# Reshaping a nanobody against thioredoxin

Our target was thioredoxin, a small redox protein. The site was a patch of its surface where helices, strands and loops meet.

The target sequence: MKVEILGTGCPKCKKTYENAEKAIKELGIEAELVKVYDSIEIAKRGVFETPALAIDGEIKIAGRVPSVEEIKELLGGKK

The starting nanobody: EVQLVESGGGLVQAGGSLRLSCAASGFTFDVYSDTWYRQAPGKEREWVAAIFYNGSTYYADSVKGRFTISRDNSKNTVYLQMNSLKPEDTAVYYCNVKLRDSNGYVYDYWGQGTQVTVSS

The two are predicted to dock like this:
Amino acid sequence: MKVEILGTGCPKCKKTYENAEKAIKELGIEAELVKVYDSIEIAKRGVFETPALAIDGEIKIAGRVPSVEEIKELLGGKK
Amino acid sequence: EVQLVESGGGLVQAGGSLRLSCAASGFTFDVYSDTWYRQAPGKEREWVAAIFYNGSTYYADSVKGRFTISRDNSKNTVYLQMNSLKPEDTAVYYCNVKLRDSNGYVYDYWGQGTQVTVSS
């Protein structure tokens, strides 16, 4: 499972990364957590507004900071 | 039910033009972005162009100056005008539509693909 935080390093992007890190730990799952900084690469993903969160290559949220609980629901898949 | 219908592909001689269409229907959320990708046989899928809800457009370097992406909001249809076509543009072209709800959740929809073949 791969979790990507799309953003240019702003405070909201850092918070999103922290929330994703917490969600992964709280679920006890193995996931690769990475940052995507490059604005062209972000645009190629169909994202204009950051922060954005992607799971296994699919954009799930764009333009706001998701809560830890929201990310846990997304990582749980079927919940 | 969201549906995407791609059209406009075909066979064209090098230097010619085609206009691809991606018509979207059956949704209640705002259209966030429309993106074209292409994939040639034996190659990885390549990003081509994107248009966002605010009208911003982006192009791959390989198509800049030759392709133009546009959207008709009244028809929920995105167009990719392809001019000065080259054999290297030969591929199946895929339309991707992203919808974003009021809470910021994103939903992806893909067309089935339309073949573009450019002969020399």

Numbering runs sequentially along each chain, without an antibody scheme. At the site, the binder's CDR1 and CDR2 faced the target's stretch from A43 to E49, while CDR3 ran along target I59 to R64 and reached E70 and L74.

Every structure and binding outcome here was computed, and none was measured. A script chose the swaps, and each candidate was built on and compared with the best design so far, the template.

## T35I and F52L

We began with T35 in CDR1, which only grazed target G46, and F52 in CDR2, which lay against target A43, G46, V47 and F48. The T35I/F52L variant was predicted to bind better, and it became the template.

I35 packed against target R45 and G46, while L52 kept all the old contacts except V47. Isoleucine probably filled space that threonine had left open, though the two swaps share the credit.

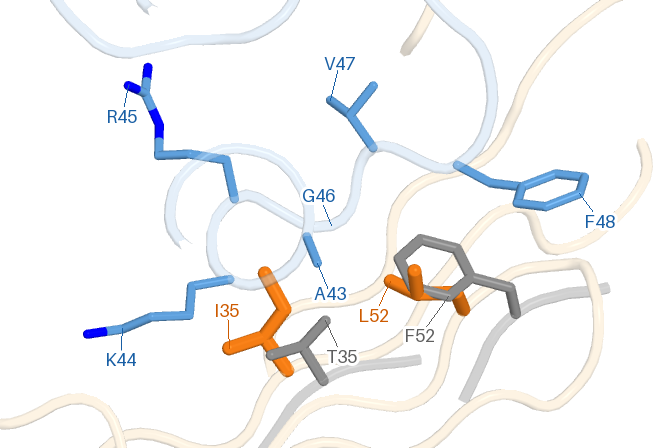
F52L and T35I beside target A43 to F48, with old side chains gray, new ones orange and target residues blue. The close-ups each come from a single predicted structure, whose polar contacts are dashed; the text counts only contacts that most of the models share.

## R100K, G104L and Y105F

In CDR3, R100 formed a salt bridge with target E49, and G104 paired backbones with target A62. Y105 rested on target I61 and L74 and hydrogen-bonded to E70. Predicted binding by this variant resembled that of the template, which stayed.

K100 kept the bridge, and L104 added packing on target G63 and R64. F105 lost the hydrogen bond but kept its packing, suggesting that the ring mattered more than the hydroxyl.

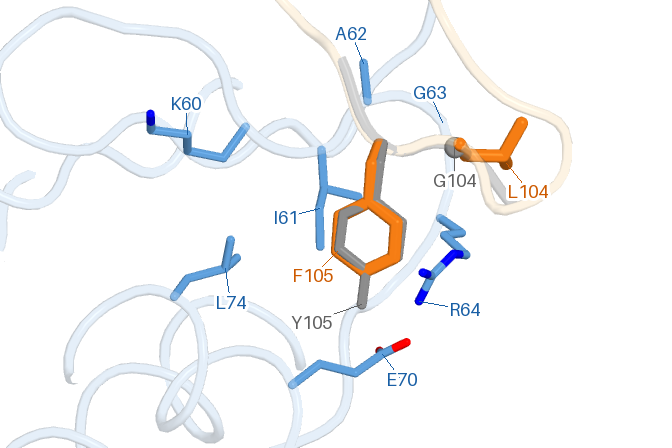
Y105F and G104L near target K60 to R64, E70 and L74.

## I35T and L52Y

Here I35, packed on target R45 and G46, reverted to threonine, and L52, on target A43, G46 and F48, became tyrosine. The modelled complex was far less tight than the template's.

Y52 made hydrogen bonds to the target backbone at A43 and V47, but T35 hardly reached G46. The new bonds apparently could not offset the lost packing, or the larger ring fitted poorly.

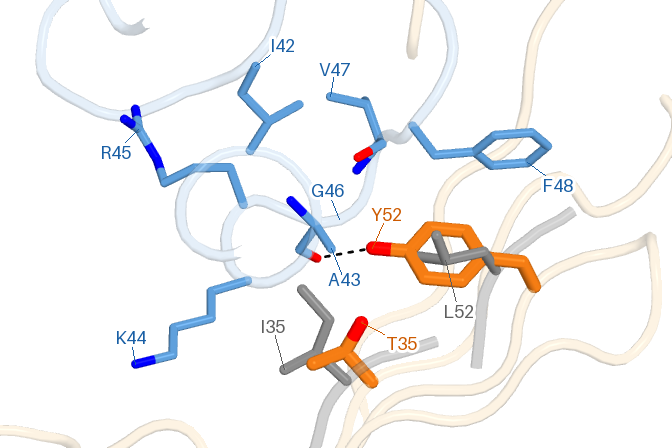
L52Y and I35T beside target I42 to F48.

## Y53L and N103D

Binder Y53 leaned on target F48, and N103 made a backbone hydrogen bond to target R64. The prediction classed this double mutant as roughly affinity-neutral, so the template stood.

Both contacts survived. Leucine seemingly covered F48 as well as a ring did, and the added negative charge brought no evident benefit.

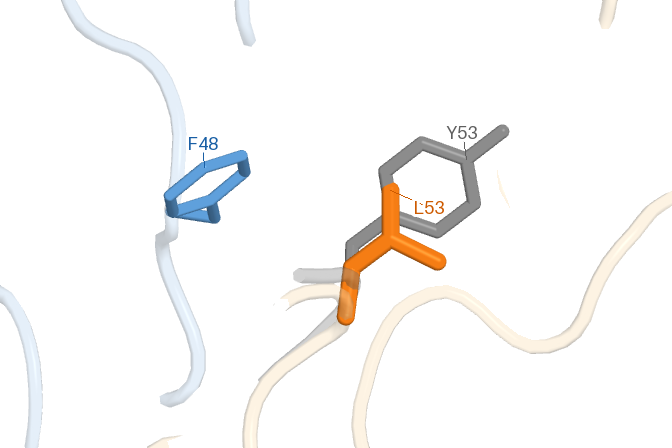
Y53L beside target F48.

## I35Y and Y53F

This candidate put tyrosine at I35, which touched target R45 and G46, and phenylalanine at Y53, which touched target F48. It was predicted to bind far worse.

No reliable pose emerged. Since position 53 had tolerated leucine, the likelier cause was a tyrosine too bulky for position 35.

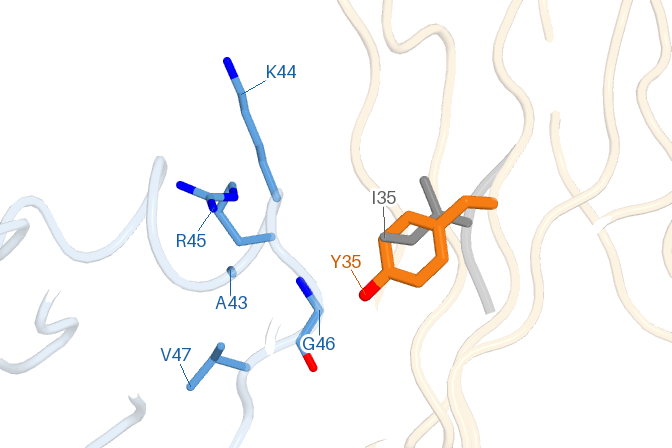
I35Y with target A43 to V47.

## N54S and Y105E

Binder N54 packed on target F48, while Y105 engaged target I61, L74 and E70. Computed binding by the N54S/Y105E variant trailed far behind the template's.

S54 had no lasting contact, and E105 only brushed target K60, I61 and R64. Glutamate was probably a poor match for a hydrophobic patch bordered by the acidic E70.

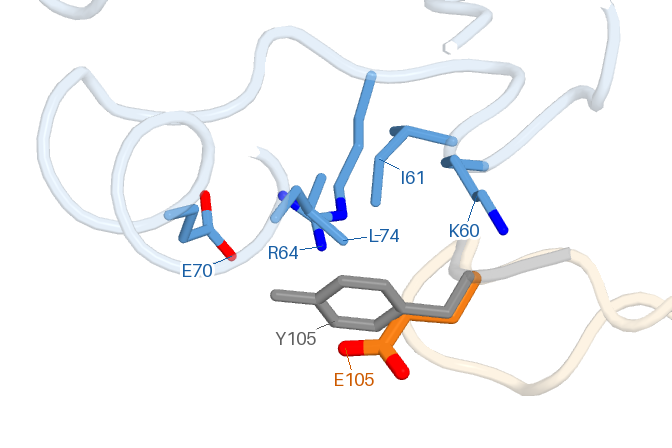
Y105E near target K60, I61, R64, E70 and L74.

## K98Q, Y105W and D108F

Binder K98 skimmed target R45, G46 and I59, Y105 sat on target I61 and L74, and D108 lay near the like-charged target E58. With all three swapped, the complex was predicted to be much weaker.

The binder could not be placed with confidence. Tryptophan may have been too large, but there were no dependable contacts to tell us.

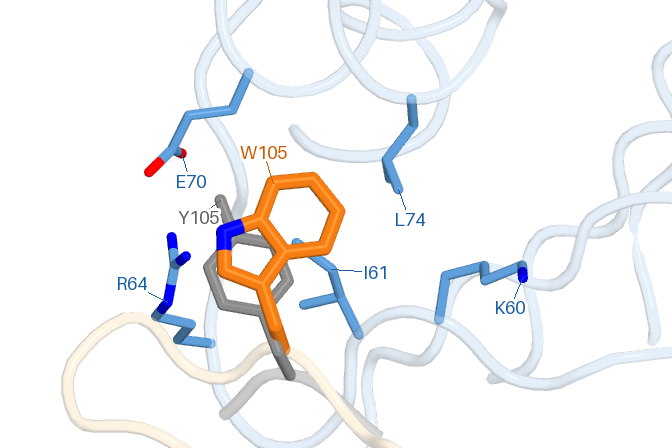
Y105W with target K60, I61, R64, E70 and L74.

## Y32S and Y105S

Next, two tyrosines became serines. Y32 had packed on target V47, F48 and A62 and hydrogen-bonded to the backbone of F48 and E49, while Y105 had covered target I61 and L74. The mutant's predicted affinity was sharply reduced.

S32 just grazed target F48, and S105 target K60 and I61. Serine kept a hydroxyl but presumably lacked the reach and surface of either ring.

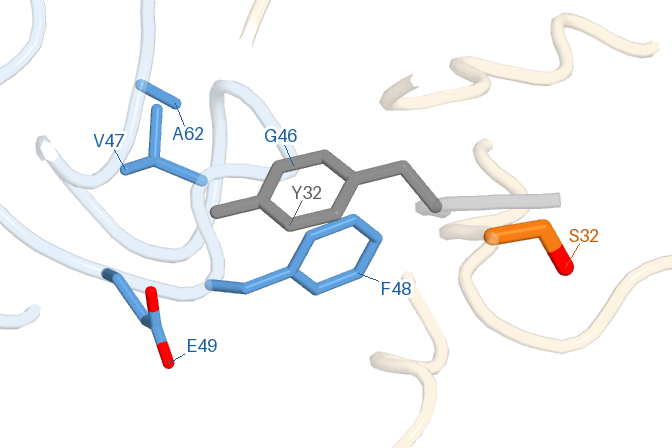
Y32S beside target G46 to E49 and A62.

## L52N and D108S

Binder L52 touched target A43, G46 and F48, and D108 sat close to target E58. The L52N/D108S variant was expected to bind worse.

N52 held only target F48, and binder Y53 and N54 lost their packing on that residue. S108 removed the pairing of like charges, but any relief seemed outweighed by putting a polar group in leucine's place.

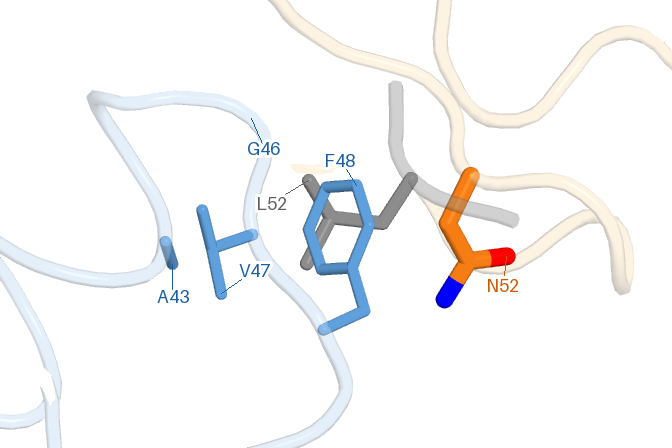
L52N near target A43, G46, V47 and F48.

## Y58I, G104D and V106I

Binder Y58 rested on target A43. G104 and V106 paired backbones with target A62 and K60 respectively, and V106 also packed on target I59 to I61. Predicted binding by this variant surpassed the template's, and all three swaps were carried forward.

D104 gained packing and a salt bridge with target R64, and I106 extended its reach to target A62. I58 touched the target only lightly, so the CDR3 swaps looked the likelier source of the gain.

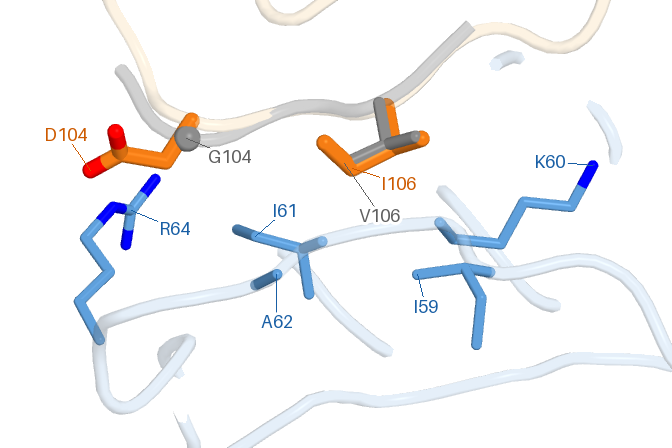
V106I and G104D along target I59 to A62 and R64.

## L52I, Y53N and N103G

On this template, L52 met target A43, G46 and F48, Y53 met F48, and N103 bonded to target R64. The triple variant's complex was modelled as far less tight.

N53 and G103 kept those contacts, but I52 retained only target F48, and binder I35 slipped off target R45. Branching closer to the backbone may have made isoleucine an awkward fit at 52.

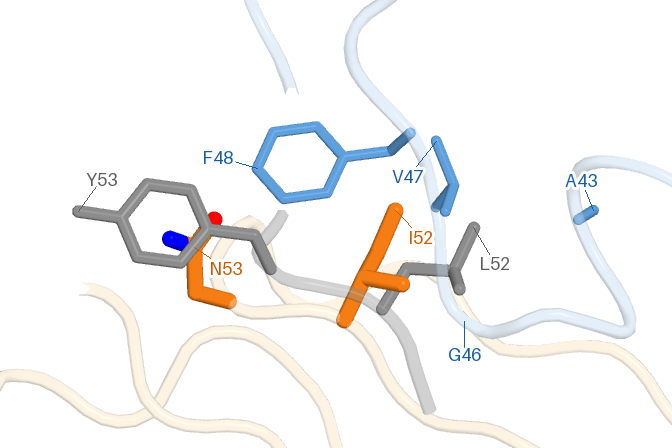
L52I and Y53N beside target A43, G46, V47 and F48.

## N103Q and D104N

Both binder residues engaged target R64, N103 through a backbone hydrogen bond and D104 through packing and the salt bridge. The prediction marked this mutant as affinity-enhancing, and it became the template.

Q103 kept its bond. N104 gave up the salt bridge but still packed on target R64 and added another hydrogen bond to the backbone of target A62. Evidently the charge was dispensable, and the extra bond may have helped.

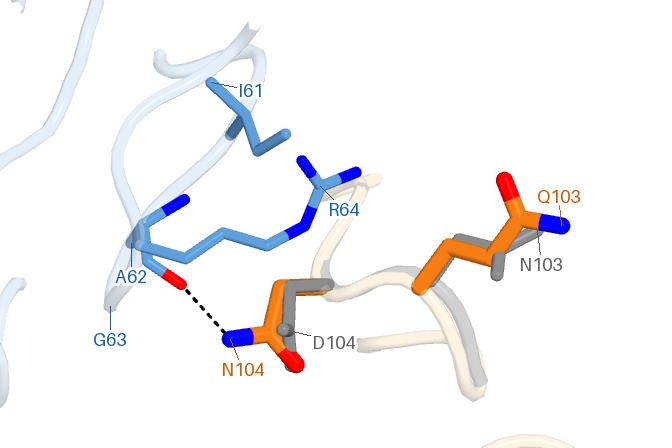
D104N and N103Q along target I61 to R64.

## S33N, Y53N and N54S

Binder S33 packed on target G46 and hydrogen-bonded to its backbone, while Y53 and N54 both touched target F48. This candidate was predicted to bind much more weakly.

N33 kept the bond, but positions 53 and 54 lost steady contact, and binder I35 came away from target R45 and G46. Asparagine may have crowded position 33 just as the shorter side chains uncovered F48.

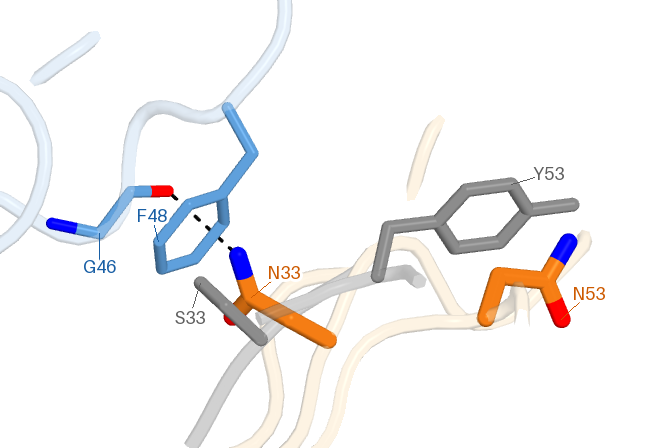
S33N and Y53N near target G46 and F48.

## I58R and R100A

By now binder I58 packed on target A43 and K44, and R100 still bridged to target E49. Computed binding by the I58R/R100A variant fell far short of the template's.

A100 lost contact, and R58 scarcely met target A43. Removing the salt bridge and placing a positive charge near target K44 could each have hurt.

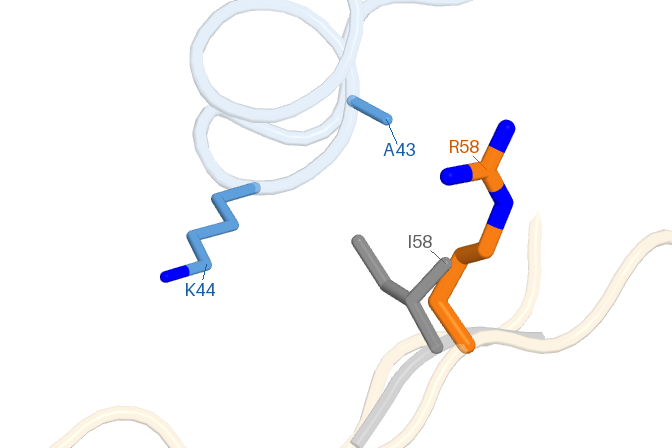
I58R beside target A43 and K44.

## Q103D, Y105I and D108M

Binder Q103 bonded to target R64, Y105 spanned target I61, L74 and E70, and D108 neighboured target E58. After these swaps, the predicted complex was far looser.

D103 kept its bond and M108 packed on target E58, but I105 reached only target I61. Hydrophobicity without the ring's reach was probably insufficient.

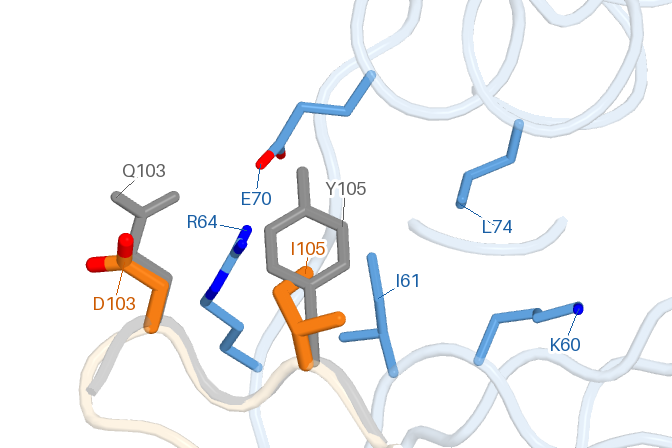
Y105I and Q103D near target K60, I61, R64, E70 and L74.

## I35Q, Q103W and Y105L

These swaps replaced I35 against target R45 and G46, Q103 at target R64, and Y105 over target I61 and L74. The mutant was classed as having greatly reduced predicted affinity.

No trustworthy pose was found. Losing both I35 and the ring at 105 was a plausible cause, though we could not separate the swaps.

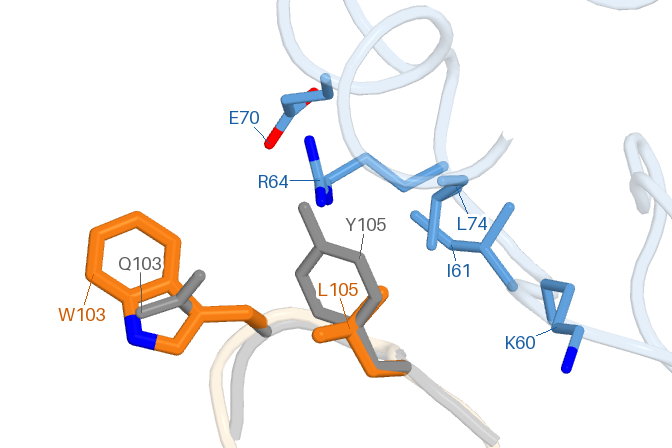
Y105L and Q103W with target K60, I61, R64, E70 and L74.

## The resulting design

The best design came from the N103Q/D104N candidate and differed from the start by T35I, F52L, Y58I, N103Q, G104N and V106I. It had a confidently modelled interface and was predicted to bind far better than the starting nanobody.

Its sequence: EVQLVESGGGLVQAGGSLRLSCAASGFTFDVYSDIWYRQAPGKEREWVAAILYNGSTIYADSVKGRFTISRDNSKNTVYLQMNSLKPEDTAVYYCNVKLRDSQNYIYDYWGQGTQVTVSS

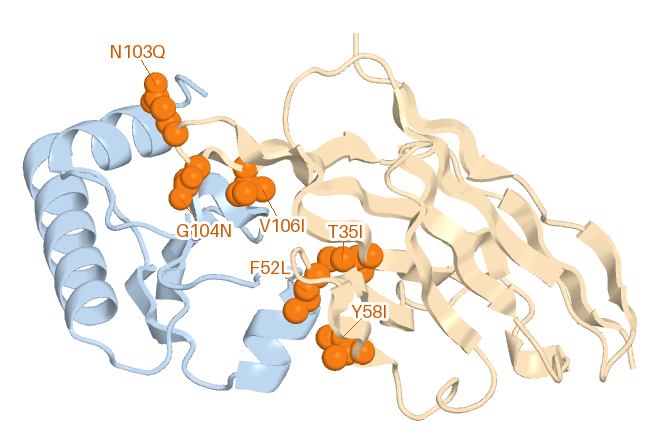
The final complex, with the target pale blue, the binder pale orange and side chains that differ from the start as orange spheres.

## What this target wants

Because the swaps came in groups, these preferences are inferences. Against target A43 to G46, the predictions favor well-fitted aliphatic side chains, with isoleucine at binder 35 and leucine at 52. Around target F48, they favor keeping binder Y32, S33 and N54, with tyrosine or leucine at 53. Opposite target E49, they favor arginine or lysine at 100.

Along the target's strand, the predictions favor backbone pairing from binder 104 and 106, best served here by asparagine and isoleucine, with glutamine at 103. Over target I61 and L74, they favor tyrosine or phenylalanine at 105.

They argue against bulky or polar residues at binder 35, against asparagine, isoleucine or tyrosine at 52, and against shrinking, enlarging or charging the ring at 105.